The target is the uncharacterized protein MJ0858 from Methanocaldococcus jannaschii.

Target sequence: MNDKNVEFVATLISILTVKEALNSEMENFVKVRAAIDKRELKDDDKVAIFNINSTTSYQVFFIDKDTNIEELKEEFKKMNVRINYDSEQVLKRYIERLRIQNNSKPISNNNKQ

Starting minibinder sequence: SLFLLGAATVLSIVMKEPDVTPEVVDILFDYAEAKDEKEQIEVIKKLKPDDKKFLLRVLGKYVDQNDYIKDLYDLIKAN

A model of the two together, with the target as the first chain:
Amino acid sequence: MNDKNVEFVATLISILTVKEALNSEMENFVKVRAAIDKRELKDDDKVAIFNINSTTSYQVFFIDKDTNIEELKEEFKKMNVRINYDSEQVLKRYIERLRIQNNSKPISNNNKQ
Amino acid sequence: SLFLLGAATVLSIVMKEPDVTPEVVDILFDYAEAKDEKEQIEVIKKLKPDDKKFLLRVLGKYVDQNDYIKDLYDLIKAN
């Protein structure tokens, strides 16, 4: 029997650089996430910011071209939270965009003959 | 700057449209990441006429509800 009375929904509200996020009301959320992840803060790194059920509760995650959306969904699931479907699609597209940007310049290696 | 609170909303709205193109989606991400209005205008000027019509049609439904959407709508209309 499904019990949907306890499910919370995360909605993506922004994607910022760490620099932008540290100069915002999200500063403490970023620092907490960095401590949890044991991660050094780099200004150009990106964070995805989620609001939980339109409350004052937020979750912040570092993202990059290698981010695994399914692992992120599992992290939310541990908190009894699911990612809003539209938010998930936006985030998937952003991560794809990062991968394309990483490969946008021709790979000019001399193929060894 | 902070939160760019409309950008994820705009992308959620626009990406649901059946006739959206990848190019329009990329332009919306570029717009969201622009540092100032000058860069925003440069990004908006990359839109082809049909893409401008598409965005004005889709976003026009929401201009009274969201300041980010209204600002984007007005910039597209002006450029």

All structures and binding effects described here are computed, and none is a laboratory measurement.

The first step makes the substitutions D26L and D30Q in the binder's second helix, where Asp26 forms salt bridges with target Arg93 and Arg97, and Asp30 with Arg97. The predicted change in binding is a large decrease. The variant cannot be placed reliably on the target, probably because neutral side chains no longer complement the arginines. The starting design remains the incumbent.

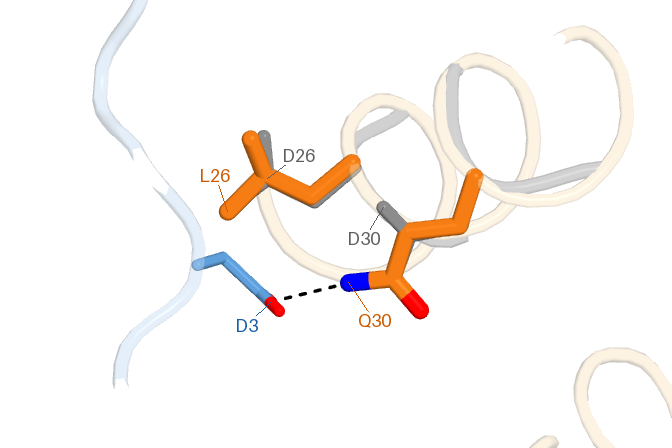
D26L and D30Q with target Asp3, the old binder laid onto the new pose; old side chains are gray, new ones orange and target residues blue. These views use one predicted model apiece and draw its polar contacts as dashes; the text goes by what most predictions agree on, which may be fewer bonds.

V10A shortens binder Val10, a first-helix residue with no lasting target contact. Once it is made, the predicted interaction stays about as strong as the incumbent's. Ala10 also stays off the target, which may explain the tolerance, and valine is retained.

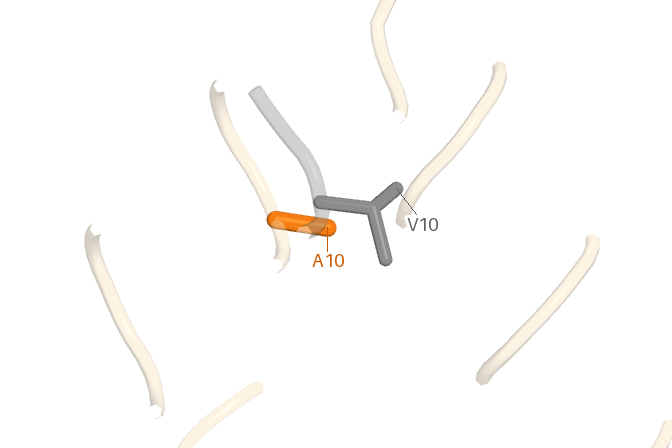
V10A, with no target residue close enough to be drawn.

L4N replaces Leu4, which grazes target Ile13, Ser14 and Leu16 from the binder's N-terminal loop. One would expect this variant to bind about as tightly as the incumbent. Asn4 still brushes Ile13 and Ser14, suggesting that so light a contact does not require a hydrophobic side chain. The incumbent stands.

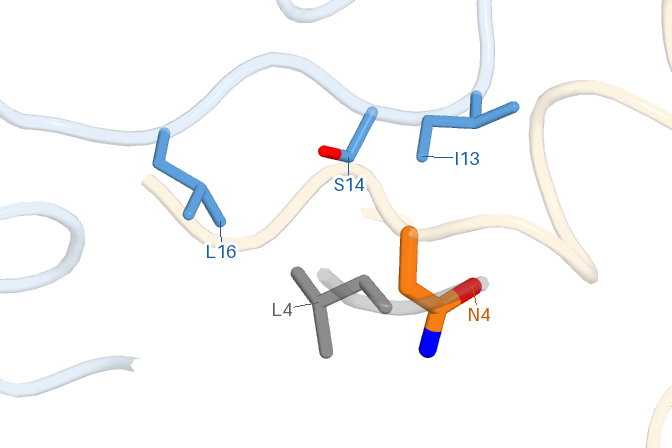
L4N with target Ile13, Ser14 and Leu16.

The next step pairs L5W with L11Y. Binder Leu5, in the loop, skims target Ile13, while Leu11, in the first helix, rests against target Val90. With both engineered in, the binder is predicted to be a tighter partner, and it becomes the incumbent. Trp5 and Tyr11 keep the same neighbours, and binder Glu33 gains a salt bridge with target Lys46. The larger rings may cover more hydrophobic surface, but neither can be credited alone.

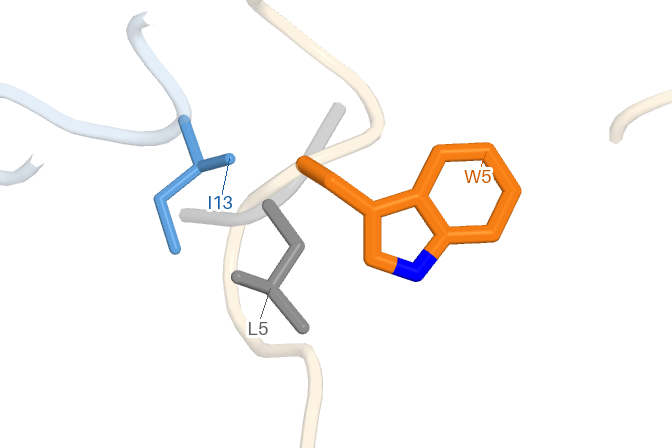
L5W with target Ile13.

A8P and S12A alter the binder's first helix, where Ala8 lies against target Ile13 and Ser12 just reaches target Asp86. In our calculations, the pair is predicted to weaken binding. Pro8 spreads over target Leu12, Ile13 and Ser14, and Ala12 settles against Asp86, but binder Pro22 and Val25 leave target Arg93 and binder Leu4 leaves target Leu16. These losses may outweigh the local gains in this background, and the pair is set aside.

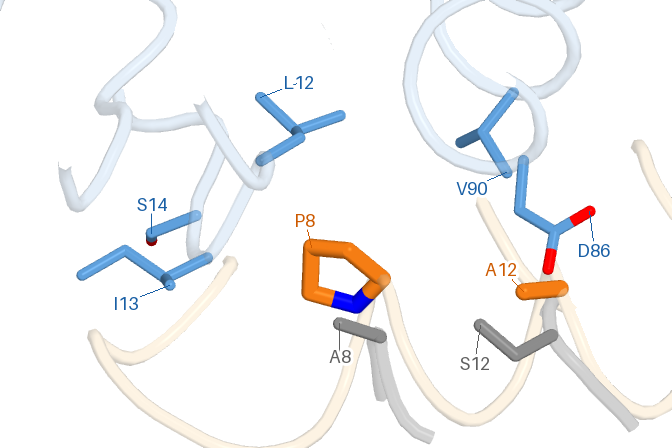
A8P and S12A with target Leu12, Ile13, Ser14, Asp86 and Val90.

Y11I and P22D replace binder Tyr11, which contacts target Val90, and Pro22, which meets target Arg93 from the second helix. Our model estimates a slight boost in binding, and both are carried forward. Ile11 stays on Val90, Asp22 forms a backbone hydrogen bond with Arg93, and binder Ala8 and Lys16 regain their packing against target Leu12 and Asp86, respectively. A smaller residue at position 11 may seat the helix better, or an acid may suit the nearby arginine; the step does not separate these effects.

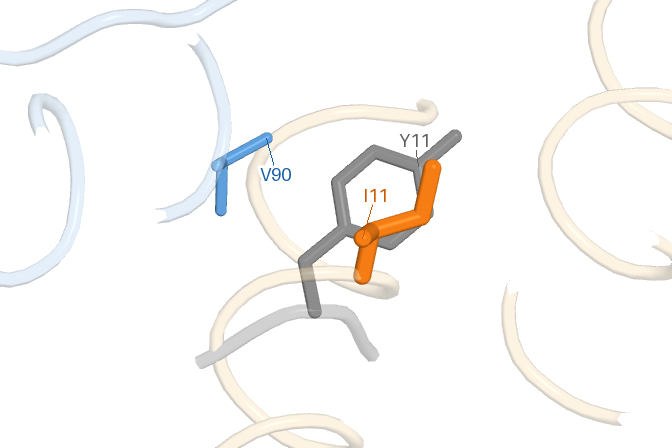
Y11I with target Val90.

A8P is now made alone, replacing a binder alanine that contacts target Leu12 and Ile13. The predicted change in binding is an increase, and the variant becomes the incumbent. Pro8 keeps these partners and adds target Ser14. Its ring probably fits the target strand while stiffening the start of the helix, where proline is well tolerated. The earlier decline with A8P must then involve the accompanying S12A or the different residues at positions 11 and 22.

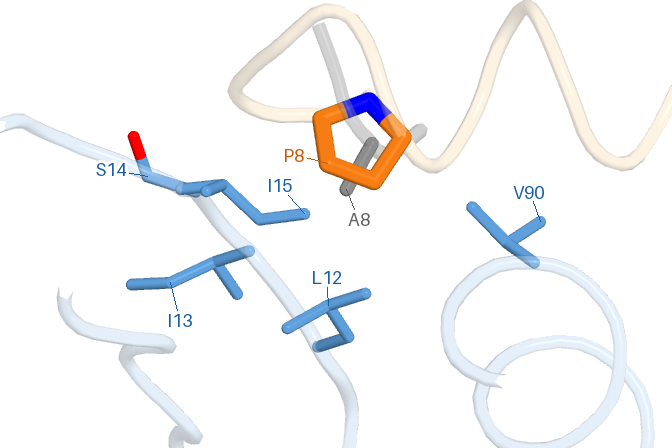
A8P with target Leu12, Ile13, Ser14, Ile15 and Val90.

T9E and S12A follow in the same helix, where binder Thr9 grazes target Leu12 and binder Ser12 lightly meets target Asp86 and Val90. Once they are made, the modelled interaction is strengthened, and both are kept. Glu9 has no persistent partner, whereas Ala12 sits against Asp86. Alanine may stabilize the helix and allow closer packing, although Glu9 could also contribute. Because Pro8 and Ala12 together fare worse alongside Thr9, Tyr11 and Pro22, their value appears to depend on the surrounding sequence.

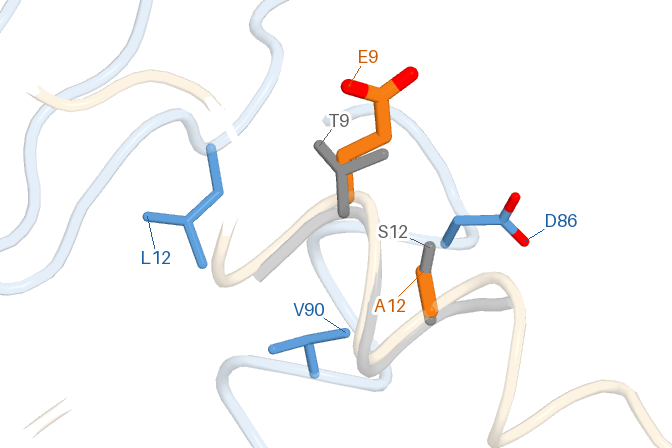
S12A and T9E with target Leu12, Asp86 and Val90.

The next step combines P8W and F29E. Binder Pro8 covers target Leu12, Ile13 and Ser14, and Phe29, in the second helix, nestles among target Val90, Arg93, Tyr94 and Arg97. One would expect this variant to bind far more weakly than the incumbent, and it is dropped. No dependable bound arrangement emerges. Tryptophan may be too bulky for the strand site, and glutamate would put a charge where an aromatic ring was packed; either could be responsible.

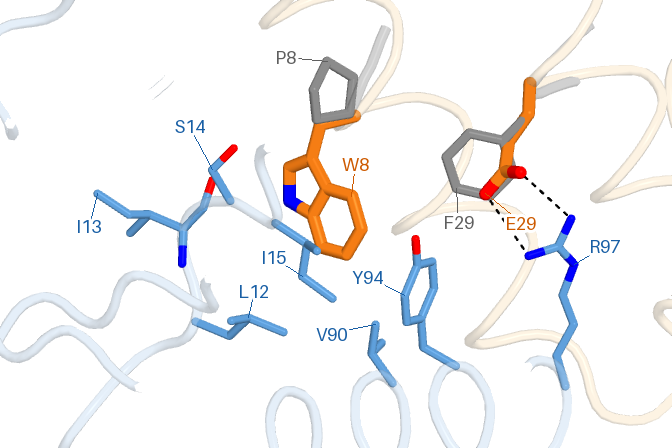
P8W and F29E with target Leu12, Ile13, Ser14, Ile15, Val90, Tyr94 and Arg97, the old binder laid onto the new pose.

L2V changes binder Leu2, a loop residue without a stable partner on the target. With valine engineered in, the binder is predicted to be an essentially unchanged partner. Val2 reaches target Ser24 and binder Ser1 hydrogen-bonds to target Glu25, while binder Trp5, Pro8 and Phe29 each lose some packing. The gains and losses plausibly cancel, and Leu2 stays.

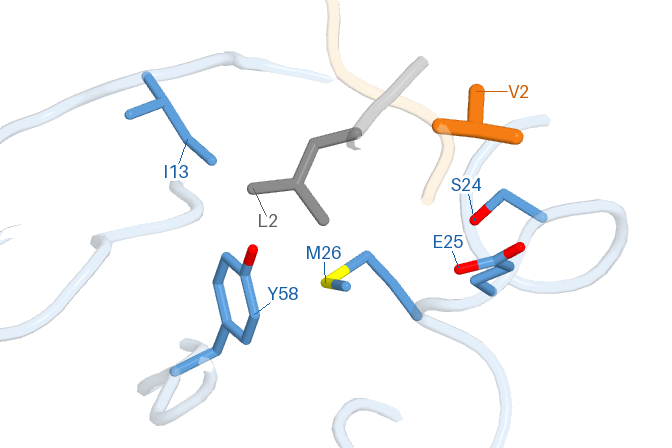
L2V with target Ile13, Ser24, Glu25, Met26 and Tyr58.

M15Q and D67S come next. Met15, in the binder's first helix, lies across target Gln89, Val90 and Arg93, whereas Asp67, in the fifth, makes no sustained contact. In our calculations, the pair is predicted to weaken binding, and it is not adopted. Gln15 hydrogen-bonds to the backbone of Gln89 and Val90 but retains packing only with Gln89, and Ser67 remains off the interface. Lost hydrophobic contact at position 15 is the likelier cause.

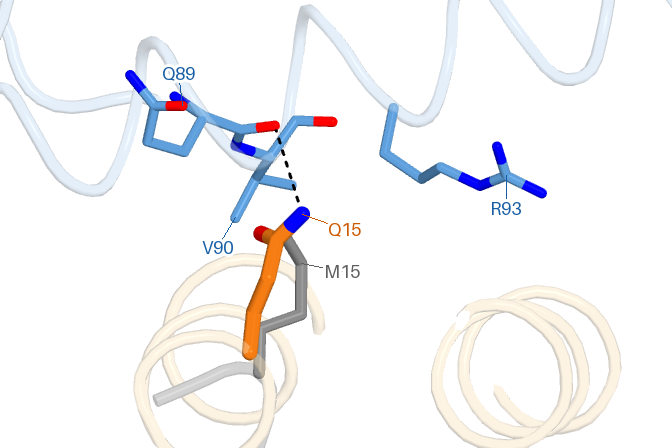
M15Q with target Gln89, Val90 and Arg93.

W5A and P8A replace binder Trp5, which in the incumbent leans on target Ile13, and Pro8, which spans target Leu12 to Ser14. Our model estimates that they diminish binding, so the incumbent stands. Ala5 has no regular contact, Ala8 misses Ser14, and binder Glu33 loses its links to target Lys46 and Tyr94. Reduced coverage of the strand is a likely reason, consistent with the isolated A8P result, though the share due to Trp5 is unknown.

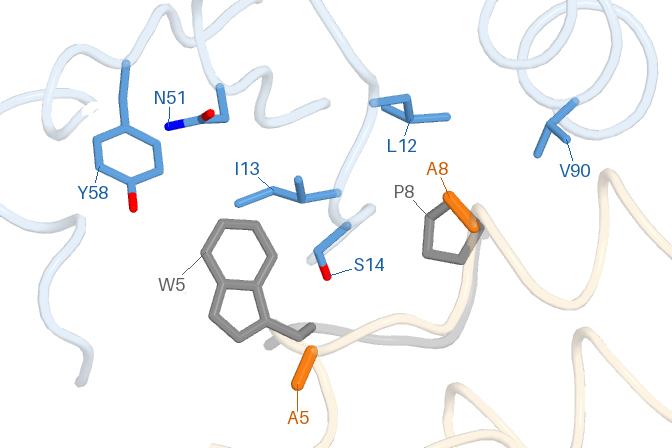
P8A and W5A with target Leu12, Ile13, Ser14, Asn51, Tyr58 and Val90.

M15Q is then made alone, replacing the binder methionine that contacts target Gln89, Val90 and Arg93. The predicted change in binding is a decrease, and Met15 is retained. Gln15 again trades packing against Val90 and Arg93 for hydrogen bonds to the target backbone. The loss therefore does not require D67S, and the new bonds probably fail to repay the cost of removing water from a polar amide.

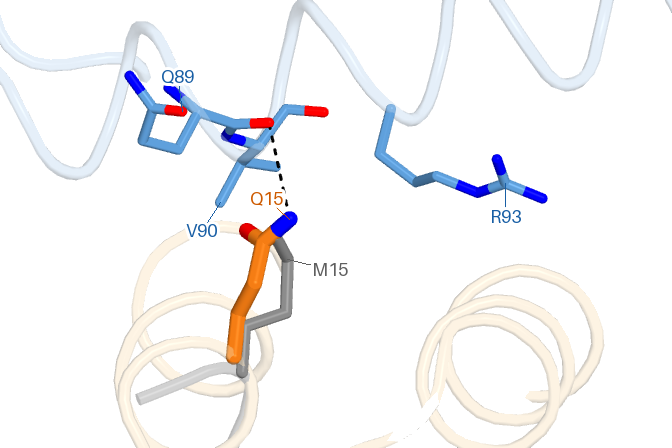
M15Q alone, with target Gln89, Val90 and Arg93.

L2E and G6F alter the binder's N-terminal loop, where Leu2 has no fixed partner and Gly6 just brushes target Ile13. Once they are made, the predicted interaction is severely undermined, and the variant is discarded. Its placement is too uncertain for contacts to explain the result. Phenylalanine might crowd the strand or prevent a backbone shape that glycine allows, but an effect of Glu2 cannot be excluded.

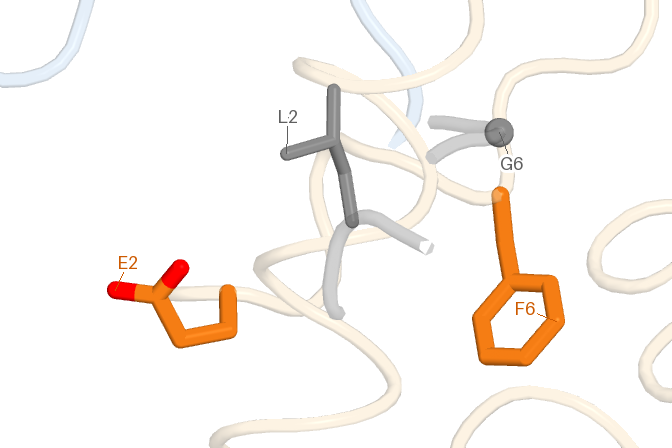
L2E and G6F, the old binder laid onto the new pose, with no target residue close enough to be drawn.

The best design overall carries L5W, A8P, T9E, L11I, S12A and P22D. It is predicted to bind far better than the starting design, with a confidently modelled interface.

Final sequence: SLFLWGAPEVIAIVMKEPDVTDEVVDILFDYAEAKDEKEQIEVIKKLKPDDKKFLLRVLGKYVDQNDYIKDLYDLIKAN

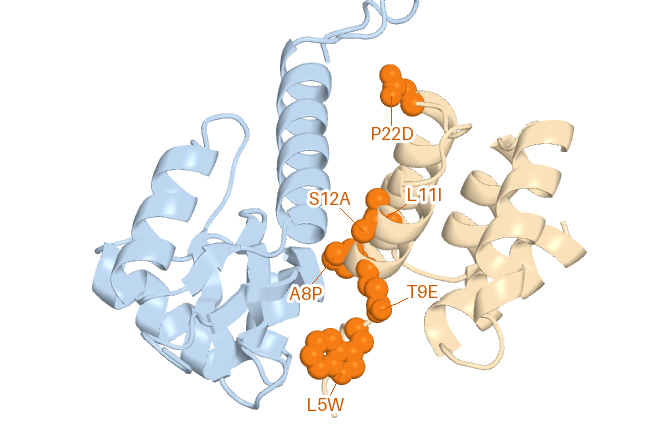
The whole final complex, with the target pale blue, the binder pale orange and side chains that differ from the start as orange spheres.

The predictions favor a binder that covers both the target strand from Leu12 to Ser14 and the target helix from Asp86 to Arg97. At the strand, they favor proline at binder position 8, accompanied by Trp5. Against the helix, they favor nonpolar binder side chains: Ile11 on Val90, a small Ala12 beside Asp86, a flexible Met15 across Gln89, Val90 and Arg93, and an aromatic Phe29 beside Tyr94. Binder Asp22, Asp26, Asp30 and Glu33 supply an acidic face for target Arg93, Arg97 and Lys46, while binder Lys16 pairs with target Asp86. Of these preferences, only Pro8 and Met15 are supported by single substitutions.

Binder positions 2, 4 and 10 tolerate the single changes tried, without predicted gain. The predictions argue against a polar amide at position 15, neutralizing Asp26 and Asp30 together, and trimming both Trp5 and Pro8 to alanine. They also disfavor combining bulk at position 8 with charge at 29, or bulk at 6 with charge at 2. Added local contacts appear to help most when the rest of the interface stays seated.